The target is a hydrolase from Cytophagales.

Target sequence: MQIKKNDSLLLFIDVQEKLFPHIDKHFELEKKLNQLVEGMQVLGVPIIVSEQYTKGLGKTIESVSEKLDDTTPTFEKMTFSCMQNLELAAAIQQTGRRTIILAGIEAHICVLQTALDLCAEGFDVALVLDAVGSRSEENKSISVLRLQNKVAFTSVESVLFELCEVSGTEEFKTISKIIK

Starting minibinder: MSREVVRLVRELLRVVSRNESEEEAERLLREIFKEAGGDEETFEELVKILKKNKDEFIKELLKVMKKLQ

Modelled complex:
């Protein structure tokens, strides 16, 4: 499966104020998440945001929310899988995109369960490994094992250049600056 | 809402969003109402909307499903 910008959607999962500081290596993860969001905006890949129980976990972290367009669809859920929330599922389907690129937290809970549901629904799923995290590295590693042979594993740099396809353009130069 | 009803609604959303068979969409909606316990009047109103405007159908379907929870 090759990841194409005209057929891809970034699903940005539960990167929230009260949970994020507890995530393993969260400083580096924050950098990667911001690079991914900026890159998707440059490439014109639509973004959908989920937030778990905002009363308890807060909103999407400020560094990311400041980069998002005010019109970016954002959905609160009480389910772990995004696909068990019918409004989220409808929003994803209404994009017409068949490739779902996943980033966010926690890799072994909401990200994992969403990935499994998306695969079962017939979507092509790409998981951005340096843009997912868990409170423990062990739980992230377990989620990778669970998803082996079910999703395409990628990185922020790899997926952004795969979507970009061509060097030497203004788009390429902008993506290169984001990654650096 | 049961996992079976959620699965059926997701399938219906896919069929409608991709402009697949209207007949299949109606069949799925009937199955959803059988499983979730919806009334015939609401079913027929949703079918009318489905034939007229897909985006409005999805919006109204989601409202109905919230009431049936």
């Amino acid at each position: 499966m090759q990841i194409k910008k005209n057929d891809s959607l970034l699903l940005f999962i539960d990167v929230q104020e009260k949970l994020f500081p507890h995530i393993d290596k969260h400083f580096e993860l924050e950098k990667k998440l911001n690079q991914l969001v900026e890159g998707m905006q440059v490439l014109g890949v639509p973004i959908i945001v989920s937030e778990q129980y905002t009363k308890g976990l807060g909103k999407t972290i400020e560094s990311v929310s400041e980069k998002l367009d005010d019109t970016t669809p954002t959905f609160e859920k009480m389910t772990f899988s995004c696909m068990q929330n019918l409004e989220l599922a409808a929003a994803i389907q209404q994009t017409g995109r068949r490739t779902i690129i996943l980033a966010g937290i926690e890799a072994h809970i909401c990200v994992l369960q969403t990935a499994l549901d998306l695969c079962a629904e017939g979507f092509d799923v790409a998981l951005v490994l340096d843009a997912v995290g868990s409170r423990s590295e062990e739980n992230k590693s377990i989620s990778v094992l669970r998803l082996q042979n079910k999703v395409a594993f990628t990185s922020v740099e790899s997926v952004l250049f795969e979507l970009c396809e061509v060097s030497g353009t203004e788009e390429f130069k902008t993506i290169s600056k984001i990654i650096k | 809402m049961s996992r079976e009803v959620v699965r059926l609604v997701r399938e219906l959303l896919r069929v409608v969003s991709r402009n697949e068979s209207e007949e299949e969409a109606e069949r799925l909606l009937r199955e959803i109402f059988k499983e979730a316990g919806g009334d015939e009047e609401t079913f027929e109103e949703l079918v009318k909307i489905l034939k007229k405007n897909k985006d409005e159908f999805i919006k109204e379907l989601l409202k109905v499903m919230k009431k049936l929870q």

All structures here are computer models, and every effect on binding is predicted from them rather than measured.

What happens when V6S replaces the binder's Val6, which rests against the target's Gln84 from helix 1? Predicted binding is about the same, and the parent stays. Ser6 only grazes target Gln84 and Leu86, but the binder's Arg10 gains a hydrogen bond to Gln84, which may offset the lost packing.

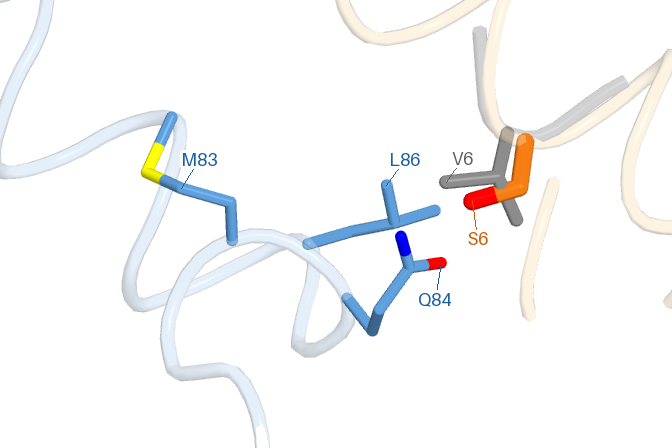
V6S, with the old side chain in gray, the new one in orange, and target Met83, Gln84 and Leu86 in blue. Dashes in these pictures mark polar contacts in a single prediction; the text follows the consensus of the predictions, so the two can differ.

How about E11M, L62Q and M65N together? The binder's Glu11 has no steady partner, while on helix 4, Leu62 touches target Leu86 and Glu87, and Met65 also meets Leu86. This mutant scores below the parent and cannot be placed reliably on the target. Polar amides probably make poor neighbors for Leu86, though the mutations' effects cannot be separated.

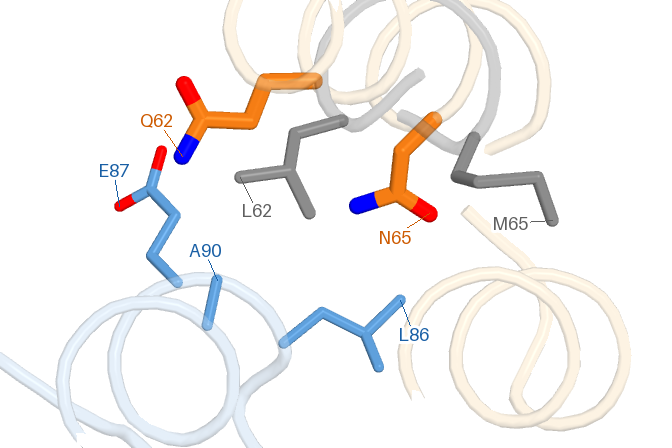
L62Q and M65N, laid onto the parent's pose near target Leu86, Glu87 and Ala90.

What do R10H, S17Y and I58M do? The binder's Arg10 forms salt bridges with target Asp117 and Glu121 and a hydrogen bond to the Met83 backbone; Ser17 and Ile58 meet target Gln93 and Gln94, respectively. The prediction hardly moves, so the parent remains. His10 keeps the backbone bond and trades the salt bridges for a hydrogen bond to Glu121. Tyr17 reaches both glutamines, while Met58 leaves Gln94, so gains and losses may cancel.

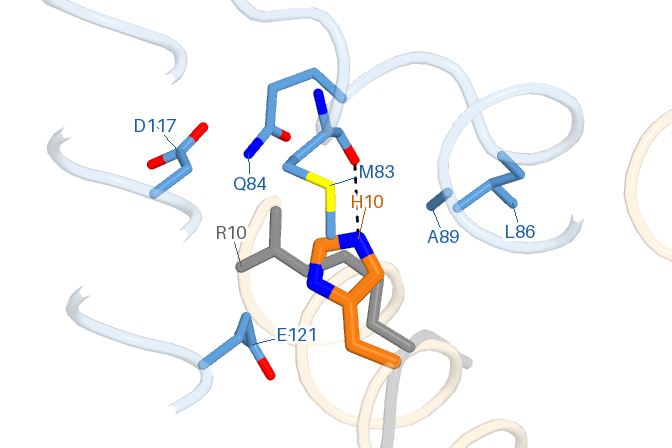
R10H beside target Met83, Asp117 and Glu121.

What if R10L and S17L put leucines in place of that salt-bridging arginine and the serine beside target Gln93? Predicted binding is stronger, and this mutant becomes the parent. Leu10 lies against target Ala89 and Glu121, and Leu17 spans target Gln93 and Gln94. The binder's Arg3 and Arg14 take over the salt bridges to Asp117 and Glu121, respectively. Its Leu62 shifts from target Glu87 to Ala90, and its Ile58 leaves Gln94. Together, the leucines seem to add nonpolar packing while nearby arginines keep the acids paired.

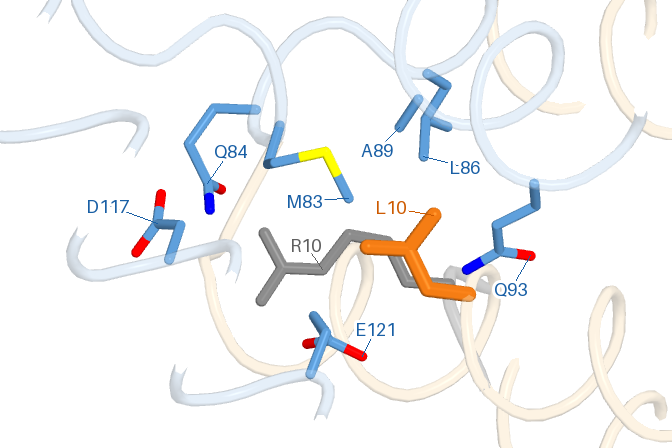
R10L among target Met83, Ala89, Asp117 and Glu121.

How do M1Q and V9W fare, given that the binder's Met1 and Val9 both touch target Leu86? They are expected to hurt. Gln1 still meets Leu86, and Trp9 contacts target Leu86 and Ala90 and hydrogen-bonds to the Leu86 backbone. However, the binder's Arg14 loses its salt bridge and its Leu17 loses Gln93, suggesting that the bulky ring unsettles the rest of helix 1.

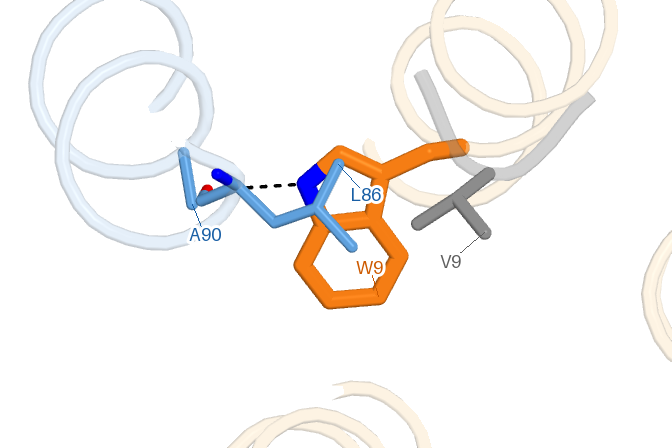
V9W next to target Leu86 and Ala90.

What about pairing V6S with R14M? The binder's Val6 now touches target Gln84 and Leu86, and its Arg14 pairs with target Glu121. The mutant scores far below the parent, with no dependable placement. Losing the salt bridge is a likely cause, since V6S alone changes little, although that result comes from a different parent.

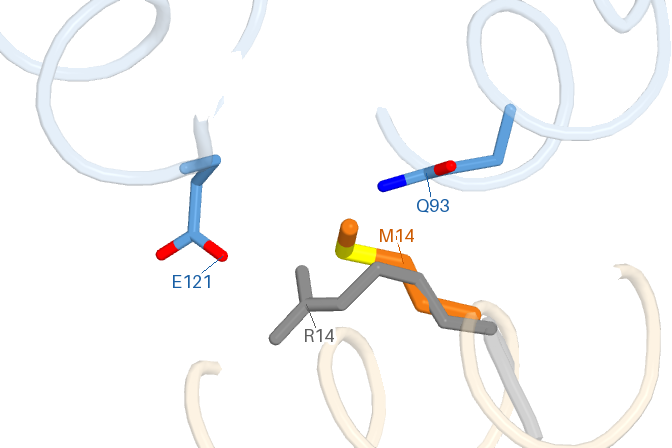
R14M near target Gln93 and Glu121.

Where do R3Q, L10H and L62R lead? The binder's Arg3 touches target Gln84 and pairs with Asp117, its Leu10 meets target Ala89 and Glu121, and its Leu62 covers target Leu86 and Ala90. Predicted binding is much weaker, and the binder's position becomes uncertain. Removing a salt bridge while putting polar groups at nonpolar contacts could explain this, but no single mutation can be blamed.

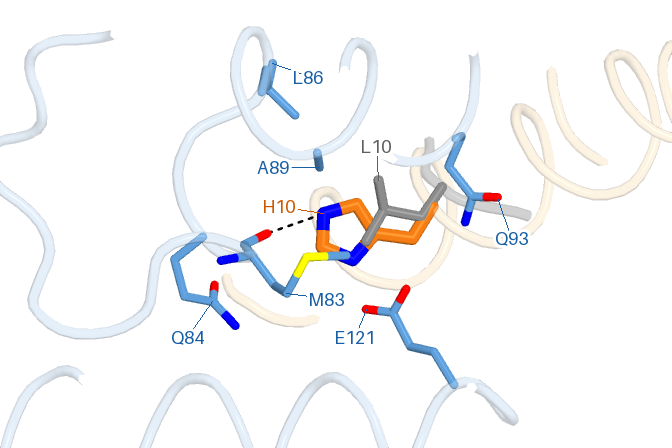
L10H with target Met83, Ala89 and Glu121.

Does V6N change anything where the binder's valine meets target Gln84 and Leu86? It scores below the parent. Asn6 hydrogen-bonds to Gln84 but gives up the valine's packing, and the binder's Leu10 slips off target Glu121. The new bond apparently does not repay those losses.

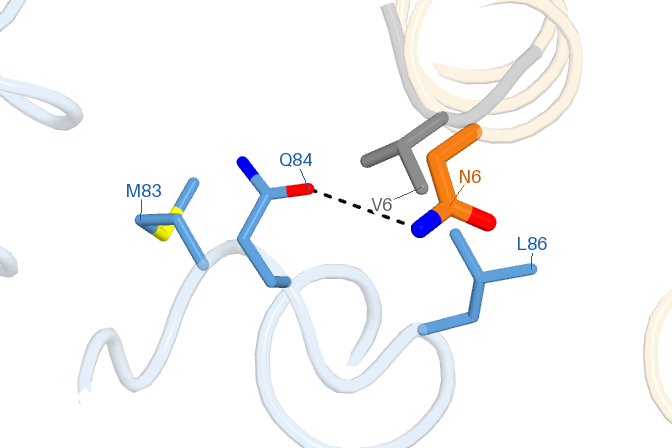
V6N beside target Met83, Gln84 and Leu86.

What does L62V do to the binder's contact with target Leu86 and Ala90? The shorter side chain is expected to hurt. Val62 keeps Leu86 but touches target Glu87 instead of Ala90, and the binder's Lys66 also settles against Glu87. Leucine's longer reach probably suits this nonpolar patch better.

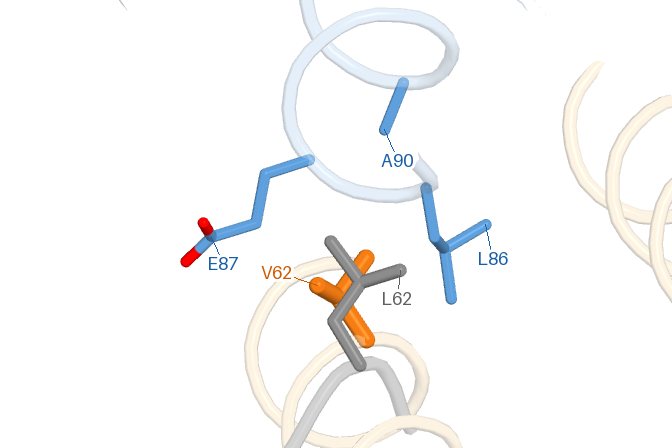
L62V with target Leu86, Glu87 and Ala90.

Do M1S and R7K matter, when the binder's Met1 rests on target Leu86 and its Arg7 only brushes target Glu121? Predicted binding weakens. Ser1 has no lasting contact, Lys7 stays at the fringe of Glu121, and the binder's Arg14 loses its salt bridge. Either that loss or the reduced cover on Leu86 could be responsible.

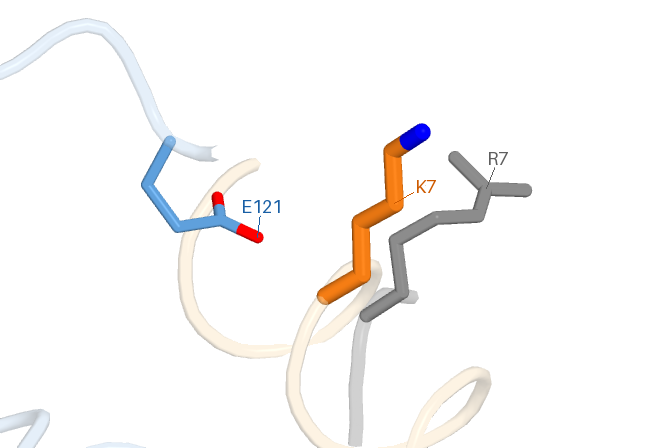
R7K near target Glu121.

What happens when L17F puts a ring where the binder's Leu17 meets target Gln93 and Gln94? The mutant scores below the parent. Phe17 touches the same glutamines, so the contacts do not explain the difference.

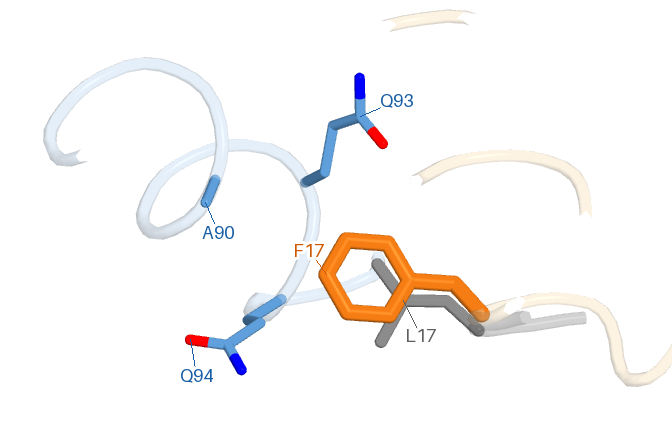
L17F alongside target Ala90, Gln93 and Gln94.

And L13M, at a helix 1 leucine that sits against target Ala90? This mutation is expected to help and is carried forward. Met13 keeps Ala90 and adds target Gln93, although the binder's Leu10 loses target Ala89. Methionine's longer, flexible chain plausibly follows the target helix more closely.

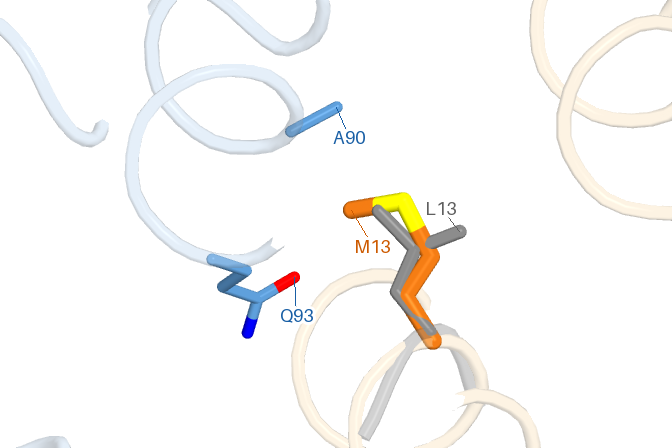
L13M next to target Ala90 and Gln93.

How does R14H fare at the binder's salt bridge to target Glu121? Predicted binding is weaker. His14 loses the bridge and only skims target Gln93. Shorter and mostly uncharged, histidine seems unable to do arginine's job here.

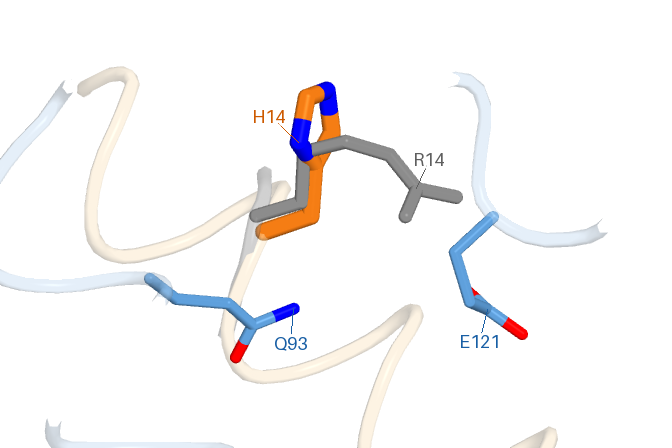
R14H with target Gln93 and Glu121.

What comes of L50I and K51G on the binder's helix 3, plus D55N on helix 4, all at positions without steady target contact? The mutant scores above the parent and replaces it. Asn55 hydrogen-bonds to target Gln94, and the binder's Ile58 returns to that same residue. Ile50 and Gly51 still have no lasting contact. The new bond is the most visible explanation, but the helix 3 mutations could contribute indirectly.

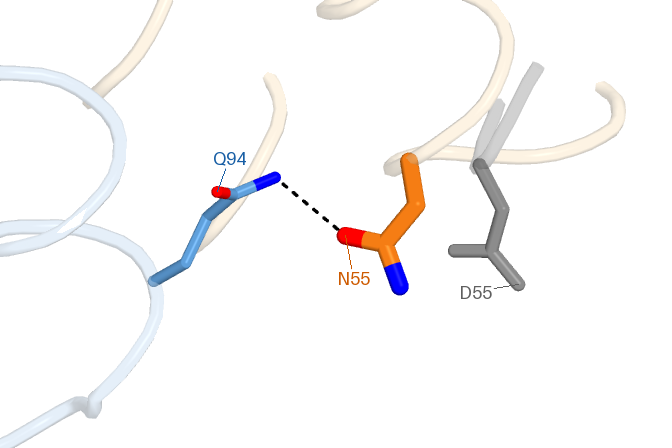
D55N beside target Gln94.

How does the combination of V9L, L10R and I58A turn out? The binder's Val9 touches target Leu86, its Leu10 meets target Glu121 and has a backbone hydrogen bond with Gln93, and its Ile58 rests on target Gln94. Predicted binding is far weaker, and no trustworthy arrangement emerges. Arg10 may now crowd the binder's other arginines, while Leu9 adds bulk and Ala58 removes packing; their shares are unknown.

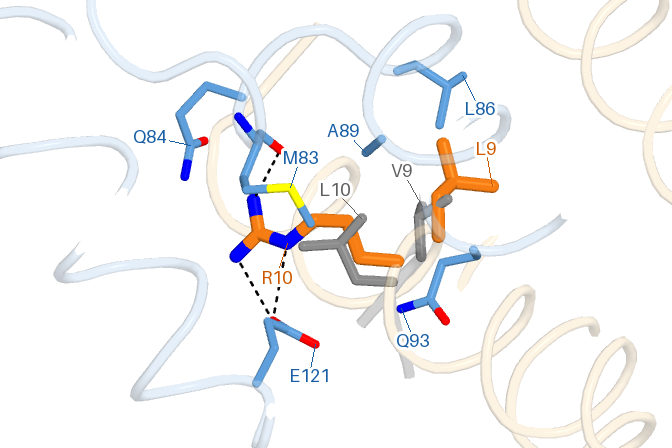
L10R and V9L near target Leu86, Ala89, Gln93 and Glu121.

What about V9W, M13D and N55L? The binder's Val9 lies on target Leu86, its Met13 on target Ala90 and Gln93, and its Asn55 bonds to target Gln94. These mutations are expected to hurt badly, and the modelled placement is unreliable. Plausible causes include tryptophan's bulk, a charge facing nonpolar Ala90, and a leucine side chain that cannot hydrogen-bond.

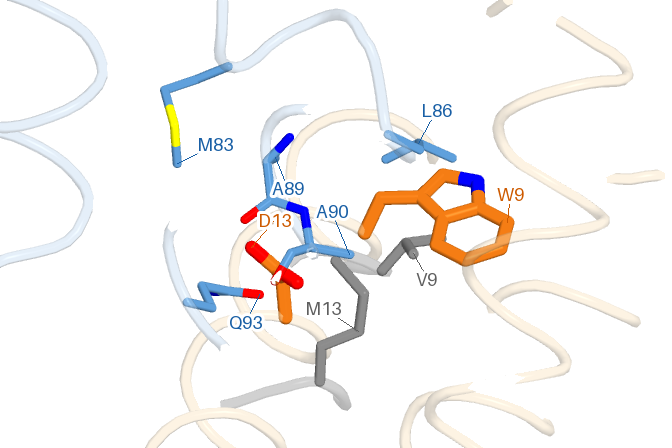
M13D and V9W, laid onto the parent's pose near target Leu86, Ala90 and Gln93.

The best design carries R10L, L13M, S17L, L50I, K51G and D55N, and its predicted binding is far stronger than the starting design's, with a confidently modelled interface.

Final sequence: MSREVVRLVLELMRVVLRNESEEEAERLLREIFKEAGGDEETFEELVKIIGKNKNEFIKELLKVMKKLQ

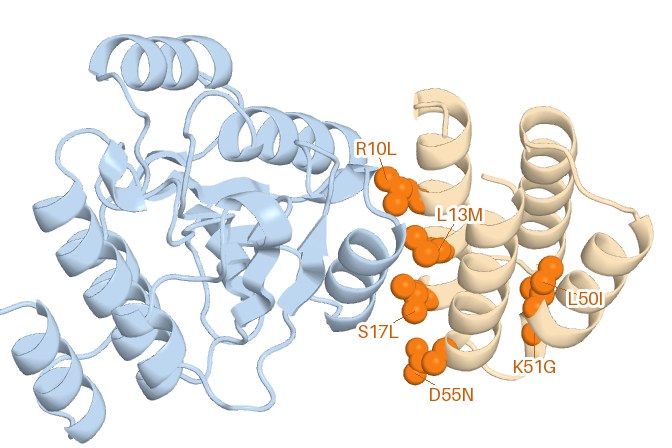
The final complex, with the target in pale blue, the binder in pale orange, and side chains that differ from the start as orange spheres.

For this target, the predictions favor a nonpolar face built mainly from binder helices 1 and 4. The binder's Met1, Val6, Val9, Leu62 and Met65 surround target Leu86. Further along, methionine at binder position 13 spans target Ala90 and Gln93. Leucines at 10 and 17, favored as a pair, lie against target Glu121 and the Gln93–Gln94 stretch, respectively.

Around that face, the predictions favor matched polar partners: binder Arg3 for target Asp117, Arg14 for target Glu121, and Asn55, with Ile58 packing alongside, for target Gln94. Of these, only Arg14 is tested alone.

Single mutations argue against asparagine at binder position 6, histidine at 14, phenylalanine at 17 and valine at 62. Combined mutations also caution, less specifically, against tryptophan at 9 and polar or charged side chains facing target Leu86 and Ala90. A new hydrogen bond is not expected to help when it costs existing packing or a salt bridge.